The starting design, an 81-residue minibinder, sat mainly against loops of its target, a DUF1643 domain-containing protein from Cyanophyceae. All structures and binding outcomes here were computed, not measured.

Target: MVQEAIVSGTAAFSPCGQYRWWLERLWQPAAPRLLFIGLNPSRAAGQRDDPTLRRLVGFAQRWGYGSLEVLNLFARISPSPAVLRRVADPLGAEADSWIQRRLAAQPEATLWLGWGNQGAWRGRDQGGLALLQGRGLWALGLTAAGQPRHPLYVASDVALQPLTWHNQQTLGHPVGTSVSLPGAPPCPVSLAATPCICI

Starting design: MEEDADYIARIEYDSKGEIIVTLFDADGKILKRYPVDPNKDLMEVVKELKKILGISFAYDPYIYLENGKVKILIPIKSLDN

In silico complex, binder last:
């Protein structure tokens, strides 16, 4: 039986307080772990009544996870993508290293993406996906632009879906623009052993 | 084209920043081409394709990177067999 009460919650910030590298909420230590990567932390992020965080925890608990970790493509705390675009350093010096550290610490955790179309700004989605190589990827669906949908914009009963990705030999030479359909099965749910993870 | 697919939908950005859906038959002939809002749920695009083709099919999108841009390929095999 999954317990809903939060047992502990922590977060990591830059010394200046302008960046949040990571946030965790734990309610059932023995249950599977969930890692979410969003666009950026809001000014309400980490607060007890943050609507985004409450929705993420609600999804995680309904799916039977025991904890949620939150990471972001851009670590700068900002109330909106429009404000984020005006700051000098939206990414933050430790954003990539925190993502890599948490992935390494939690190799069995489900990796949930939800950064939306704004994740493509400055090619950050590509840089972020490069850090996720070898992991199975999950989302609440995709936008028509191929980006993982943000949880605030989907119905509460939408299921977490595995993402099937293919790399058409972009390393070293282009494969061309012709349609090339893979015959490979979908990416495994619990393992990072998929050969076709890309983007 | 993959020989197991009856149709293929290709979804990609155009030069104006709109997402263009191009529907091909098994021989590679364009059946339909239309823009969609980039923020639209991809499943709504799939529903539109089901209506256009008048068939049932499984949703199994393949996402790939071409020249630094994300593209989506949806192989379509009729479930009406």
């Amino acid at each position: 039986m999954v317990q809903e009460a939060i047992v502990s919650g922590t977060a990591a910030f830059s010394p200046c307080g302008q960046y949040r590298w990571w946030l965790e909420r734990l309610w059932q230590p023995a249950a599977p772990r969930l890692l979410f990567i969003g666009l950026n932390p809001s000014r309400a992020a980490g607060q007890r009544d943050d609507p985004t965080l409450r929705r993420l925890v609600g999804f995680a608990q309904r799916w039977g996870y025991g904890s949620l970790e939150v990471l972001n493509l851009f670590a700068r705390i900002s109330p909106s993508p429009a404000v984020l675009r005006r700051v000098a350093d939206p990414l933050g010096a430790e954003a990539d290293s925190w993502i890599q550290r948490r992935l390494a610490a939690q190799p069995e955790a489900t990796l949930w993406l939800g950064w939306g179309n704004q994740g493509a700004w400055r090619g950050r989605d590509q840089g972020g996906l490069a850090l996720l190589q070898g992991r199975g990827l999950w989302a609440l669906g995709l936008t028509a632009a191929g980006q993982p949908r943000h949880p605030l914009y989907v119905a509460s009963d939408v299921a977490l879906q595995p993402l099937t990705w293919h790399n058409q030999q972009t390393l070293g030479h282009p494969v061309g623009t012709s349609v090339s359909l893979p015959g490979a099965p979908p990416c495994p749910v619990s393992l990072a052993a998929t050969p076709c993870i890309c983007i | 084209m993959e020989e197991d697919a009856d149709y293929i939908a290709r979804i990609e950005y155009d030069s104006k920043g709109e997402i263009i859906v191009t529907l091909f038959d098994a021989d590679g002939k364009i059946l339909k081409r239309y823009p969609v809002d980039p923020n639209k749920d991809l499943m709504e695009v799939v529903k539109e394709l089901k209506k256009i083709l008048g068939i049932s099919f499984a949703y199994d999108p393949y996402i790939y990177l071409e020249n630094g841009k994300v593209k989506i390929l949806i192989p379509i095999k009729s479930l009406d067999n």

The binder's Pro38, Lys40 and Leu42 formed backbone hydrogen bonds with a target loop bearing Leu142, Ala144 and Ala145. Beside them, the binder's Asn39 hydrogen-bonded to target Asn117, and its Asp41 made a salt bridge with target Arg149. Its fourth strand ran along the target's Trp165 and His166.

## Round 1: D37S and G68L

Both mutations fell in binder loops, where Asp37 grazed target Ala144 and the Gly68 backbone hydrogen-bonded to target Gln126. The variant was predicted to bind far more loosely, and the start remained the running best. No reliable pose emerged. Glycine allows turns that leucine resists, a possible cause, but neither mutation was tested alone.

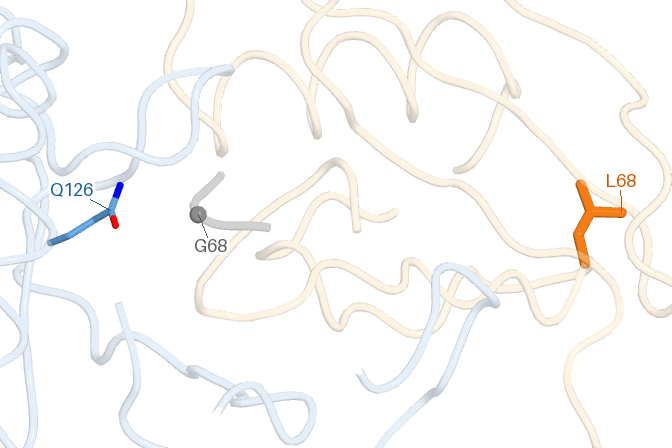
G68L laid onto the earlier pose near Gln126, with the old residue gray, the new one orange and target residues blue. In every panel, a dashed line is a polar contact in that particular model; the text counts only contacts that most of the models share.

## Round 2: P38L

The backbone of the binder's loop residue Pro38 bonded to target Asn117, Ala144 and Ala145. With leucine there, the complex was expected to form far less readily, and proline stayed. The variant could not be placed with confidence. Proline's ring restricts the backbone and probably held this loop in shape for bonding.

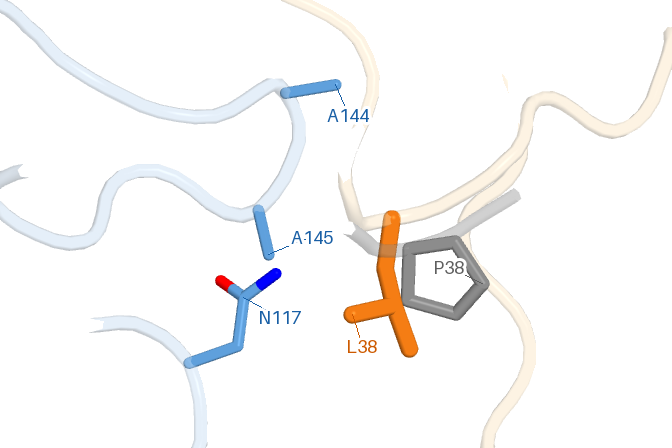
P38L with target Asn117, Ala144 and Ala145.

## Round 3: I19L

Ile19, on the binder's second strand, rested against target Ala144 and Ala145. With I19L, the modelled grip improved, giving a new running best. Leucine touched the same alanines, while the pose shifted and binder Val36 reached Ala144. Moving the side chain's branch outward may have let the binder settle more snugly around these small residues.

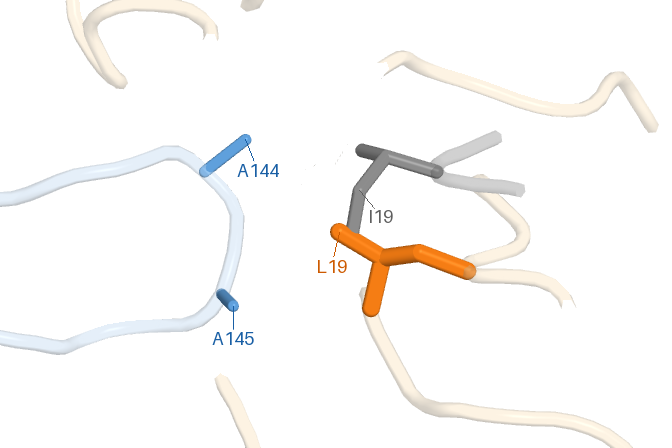
I19L with target Ala144 and Ala145.

## Round 4: P38I and P61R

Two binder loop prolines were replaced: Pro38, with its backbone bonds, and Pro61, which had no lasting target contact. The predicted interaction was undermined, and both mutations were dropped. Ile38 kept the bond to target Asn117 but lost those to Ala144 and Ala145, again suggesting a less well-shaped loop. Arg61, which only brushed target Thr164, may also have contributed.

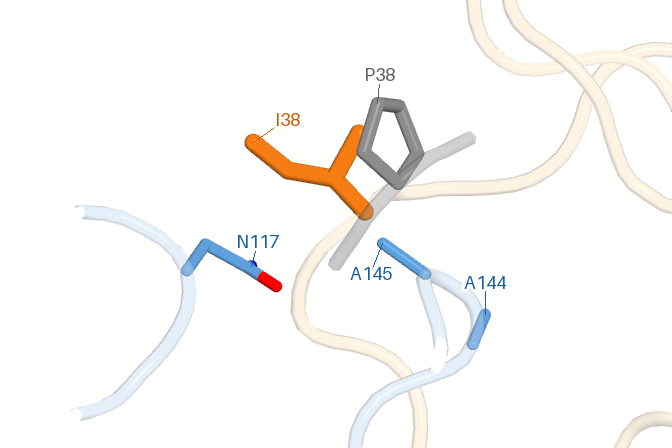
P38I with target Asn117, Ala144 and Ala145.

## Round 5: L19R, F57Q and D60Y

Binder Leu19 lay against target Ala144 and Ala145; in a binder loop, Phe57 had no regular partner and Asp60 skimmed target Leu181 and Pro182. Computed binding was far looser, so the running best stood. No dependable pose was found. Forcing a long, charged arginine against the alanines was a plausible cause, though inseparable from the other mutations.

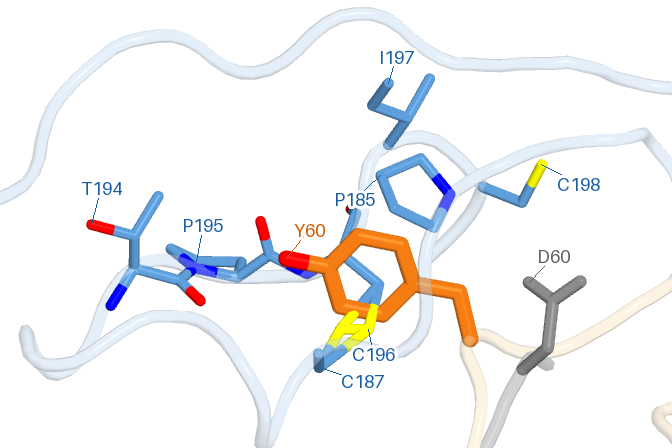
D60Y laid onto the earlier pose, with target residues including Pro195, Cys196 and Ile197.

## Round 6: N39D and L65V

The binder's loop residue Asn39 hydrogen-bonded to target Asn117, and its fourth-strand Leu65 leaned on target Gln126. After both mutations, the complex was predicted to form more readily, and this became the running best. Both contacts survived in a shifted pose, so they did not explain the gain.

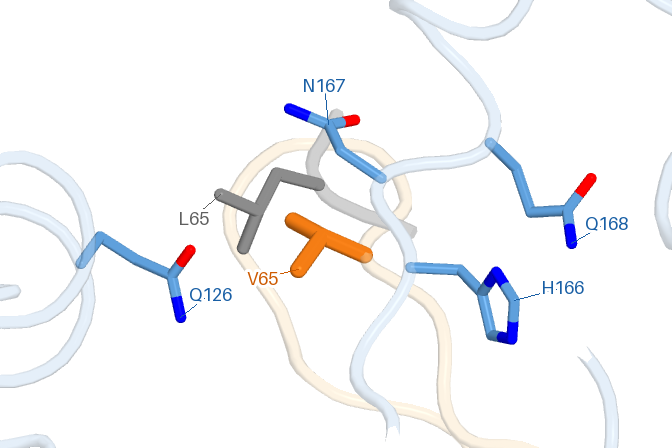
L65V with target Gln126, His166, Asn167 and Gln168.

## Round 7: D39V, K40Q and L42I

Binder Asp39 bonded to target Asn117, while the backbones of Lys40 and first-helix Leu42 paired with target Ala144 and Leu142, respectively. With these mutations, the modelled grip worsened, and none was kept. The backbone bonds persisted, but Val39 merely brushed target Asn117 and Thr143. Valine's side chain cannot hydrogen-bond, which may account for part of the loss.

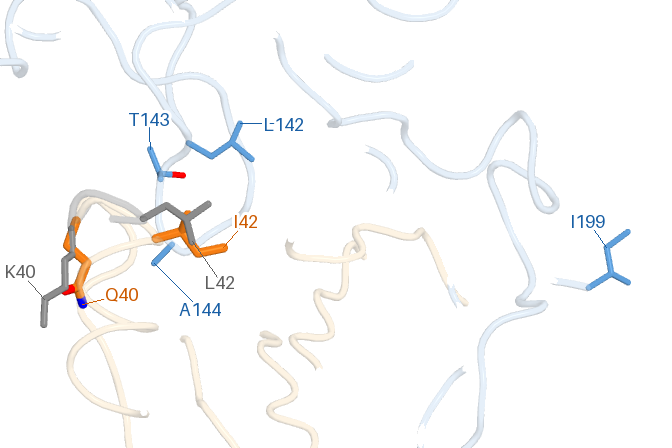
L42I and K40Q with target Leu142, Thr143, Ala144 and Ile199.

## Round 8: Y62H, I63V and L73Q

On the binder's fourth strand, Tyr62 touched target His166, and Ile63 bonded to that residue's backbone while contacting target Leu142 and Trp165. Fifth-strand Leu73 met target Pro185. The predicted interaction was reinforced, and all three mutations entered the running best. His62 and Val63 kept their predecessors' contacts except Leu142, and Gln73 had no steady partner. Smaller fourth-strand side chains may have eased the fit, but the contacts gave no clear reason.

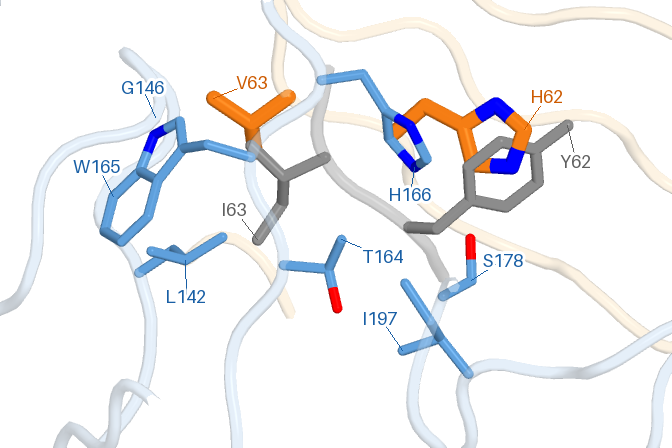
I63V and Y62H with target residues including Leu142, Trp165 and His166.

## Round 9: Q73L

Binder Gln73, which held no stable target contact, reverted to leucine. The variant was predicted to bind about as tightly as the running best and was not adopted. Leu73 reached target Ile199 without evident benefit, suggesting that the previous gain owed more to binder positions 62 or 63.

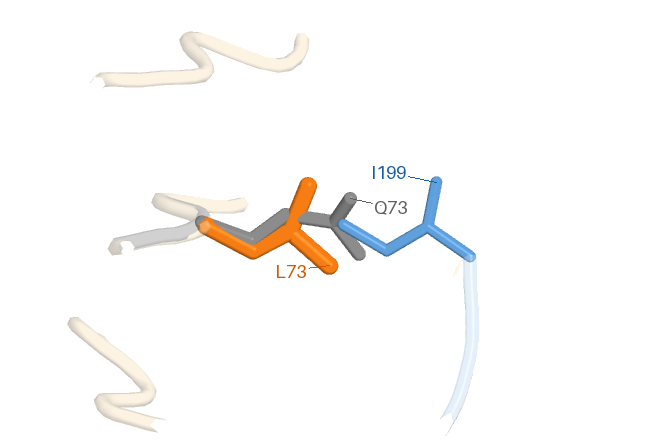
Q73L near target Ile199, with the old binder laid onto the new pose.

## Round 10: D4E, K40Q and L42K

The binder's loop residue Asp4 had no consistent partner, Lys40 bonded to target Ala144, and Leu42 both bonded to and nestled against target Leu142. The mutated complex was expected to form far less readily, and the variant was discarded. It had no trustworthy pose. A charge at the nonpolar contact of position 42 seemed the likeliest cause.

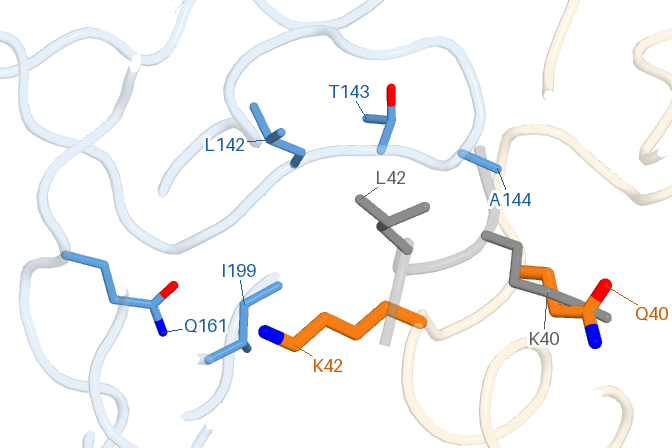
L42K and K40Q laid onto the earlier pose, with target residues including Leu142, Thr143 and Ala144.

## Round 11: P38I and D60H

Binder Pro38 now bonded to target Asn117 and Ala144, and Asp60 grazed target Ser178. With this pair of mutations, the computed grip was far worse, and neither was retained. His60 gained a hydrogen bond to target Thr164. Ile38 touched target Ala145 but again lost the Ala144 bond, which the new contacts apparently could not offset.

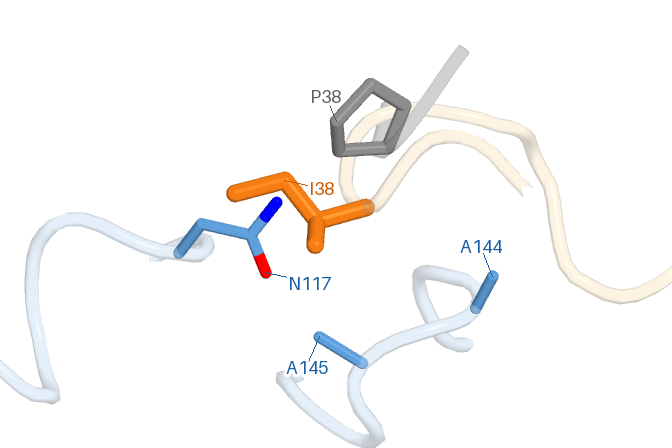
P38I beside target Asn117, Ala144 and Ala145.

## Round 12: Y59E, H62Y and V63K

The binder's loop residue Tyr59 skimmed target Ile197, His62 touched target His166, and Val63 bonded to the His166 backbone while resting on target Trp165. The predicted interaction was severely undermined, leaving the running best unchanged. Glu59 had no steady contact, and Tyr62 still met His166. Lys63 stayed against Trp165 but traded its backbone pairing for a bond to target Gly146, possibly loosening the strand.

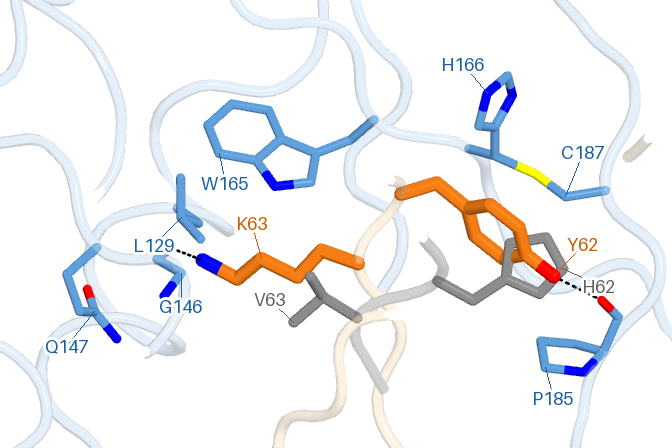
V63K and H62Y with target residues including Gly146, Trp165 and His166.

## Round 13: F57P, V63I and Q73L

Of these binder residues, only Val63 steadily engaged the target, at Trp165 and His166. The variant was predicted to bind more tightly and became the running best. Its pose was different: Ile63 lay against target Ile197 and paired with the backbone of target Cys198. Pro57 and Leu73 made no lasting contacts. Proline may have stiffened the loop before the fourth strand, but no mutation could be credited alone.

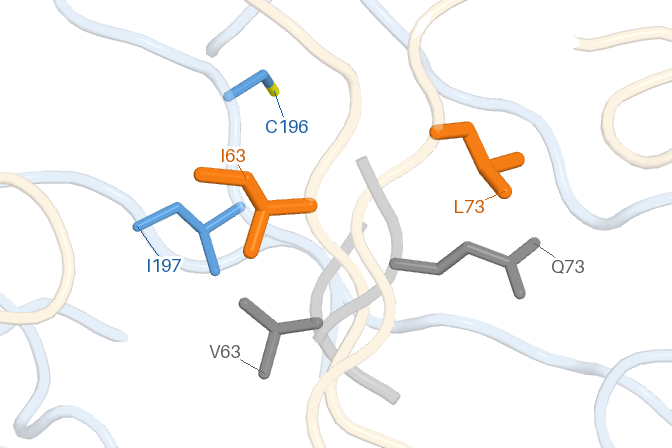
V63I and Q73L with target Cys196 and Ile197, the old binder laid onto the new pose.

## Round 14: I11L and L42R

Ile11, on the binder's first strand, brushed target Ala144, while Leu42 bonded to target Leu142 and pressed against both residues. With the mutations, the complex was expected to form far less readily, and both were rejected. No convincing pose remained. As with lysine, the result suggested that position 42 tolerated positive charge poorly, although neither substitution was isolated.

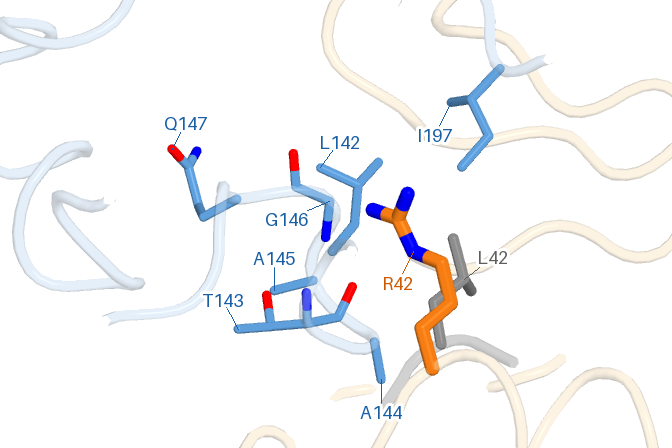
L42R laid onto the earlier pose, with target residues including Leu142, Ala144 and Gly146.

## Round 15: E3I, P38Y and V65S

The binder's loop residue Glu3 had no regular contact, and Pro38 bonded to target Asn117 and Ala144. Binder Val65 touched target Gly146 and Ile199 and paired with the Cys198 backbone. With these mutations, the modelled grip was far worse, and the running best stood. Ile3 reached target Leu181, Tyr38 lost the Ala144 bond, and Ser65 bonded instead to target Gln126, Trp165 and His166. Losing proline probably hurt again, perhaps compounded by losing valine's packing.

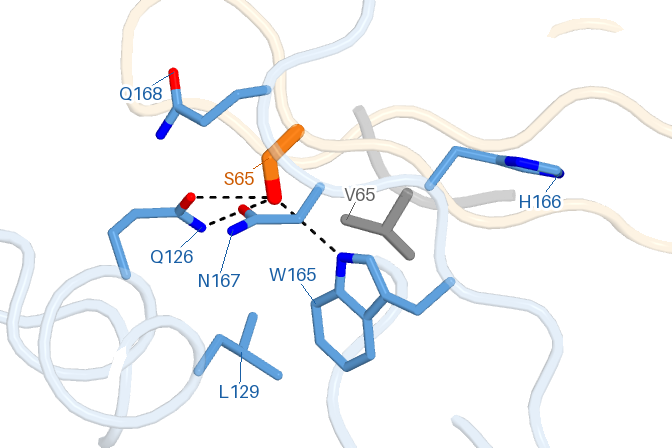
V65S with target residues including Gln126, Trp165 and His166, the old binder laid onto the new pose.

## What the predictions favored

The round 13 design was the best overall, with predicted binding far better than the start's. It carried I19L, N39D, F57P, Y62H and L65V; positions 63 and 73 had returned to their original residues.

Final design: MEEDADYIARIEYDSKGELIVTLFDADGKILKRYPVDPDKDLMEVVKELKKILGISPAYDPHIYVENGKVKILIPIKSLDN

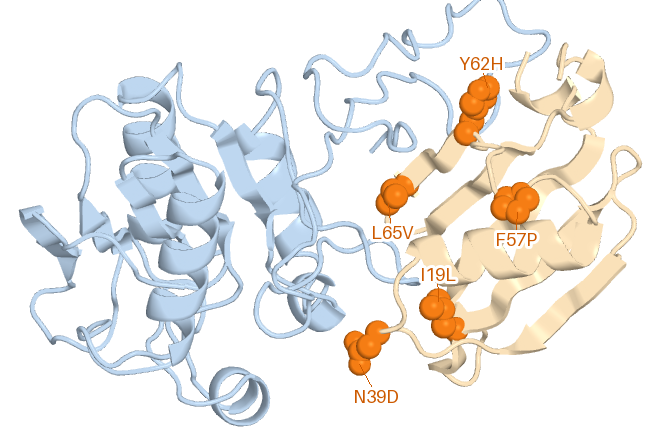
The final complex, with the target pale blue, the binder pale orange and side chains that differ from the start as orange spheres.

The predictions favored a binder that clasped the target loop from Leu142 to Ala145 with backbone hydrogen bonds and nonpolar packing. On the binder, that meant proline at 38, leucines at 19 and 42, and a hydrogen-bonding side chain at 39 facing target Asn117. Binder Tyr13 against target Ala145 and binder Asp41 against target Arg149 were also present, though never varied. Along the fourth strand, compact hydrophobic residues at 63 and 65 suited the target's Ile197 to Ile199 in the final pose.

The predictions disfavored replacing binder Pro38. Less certainly, because the mutations came in groups, they also disfavored positive charge at 19, 42 or 63, valine at 39, serine at 65 and leucine in place of Gly68.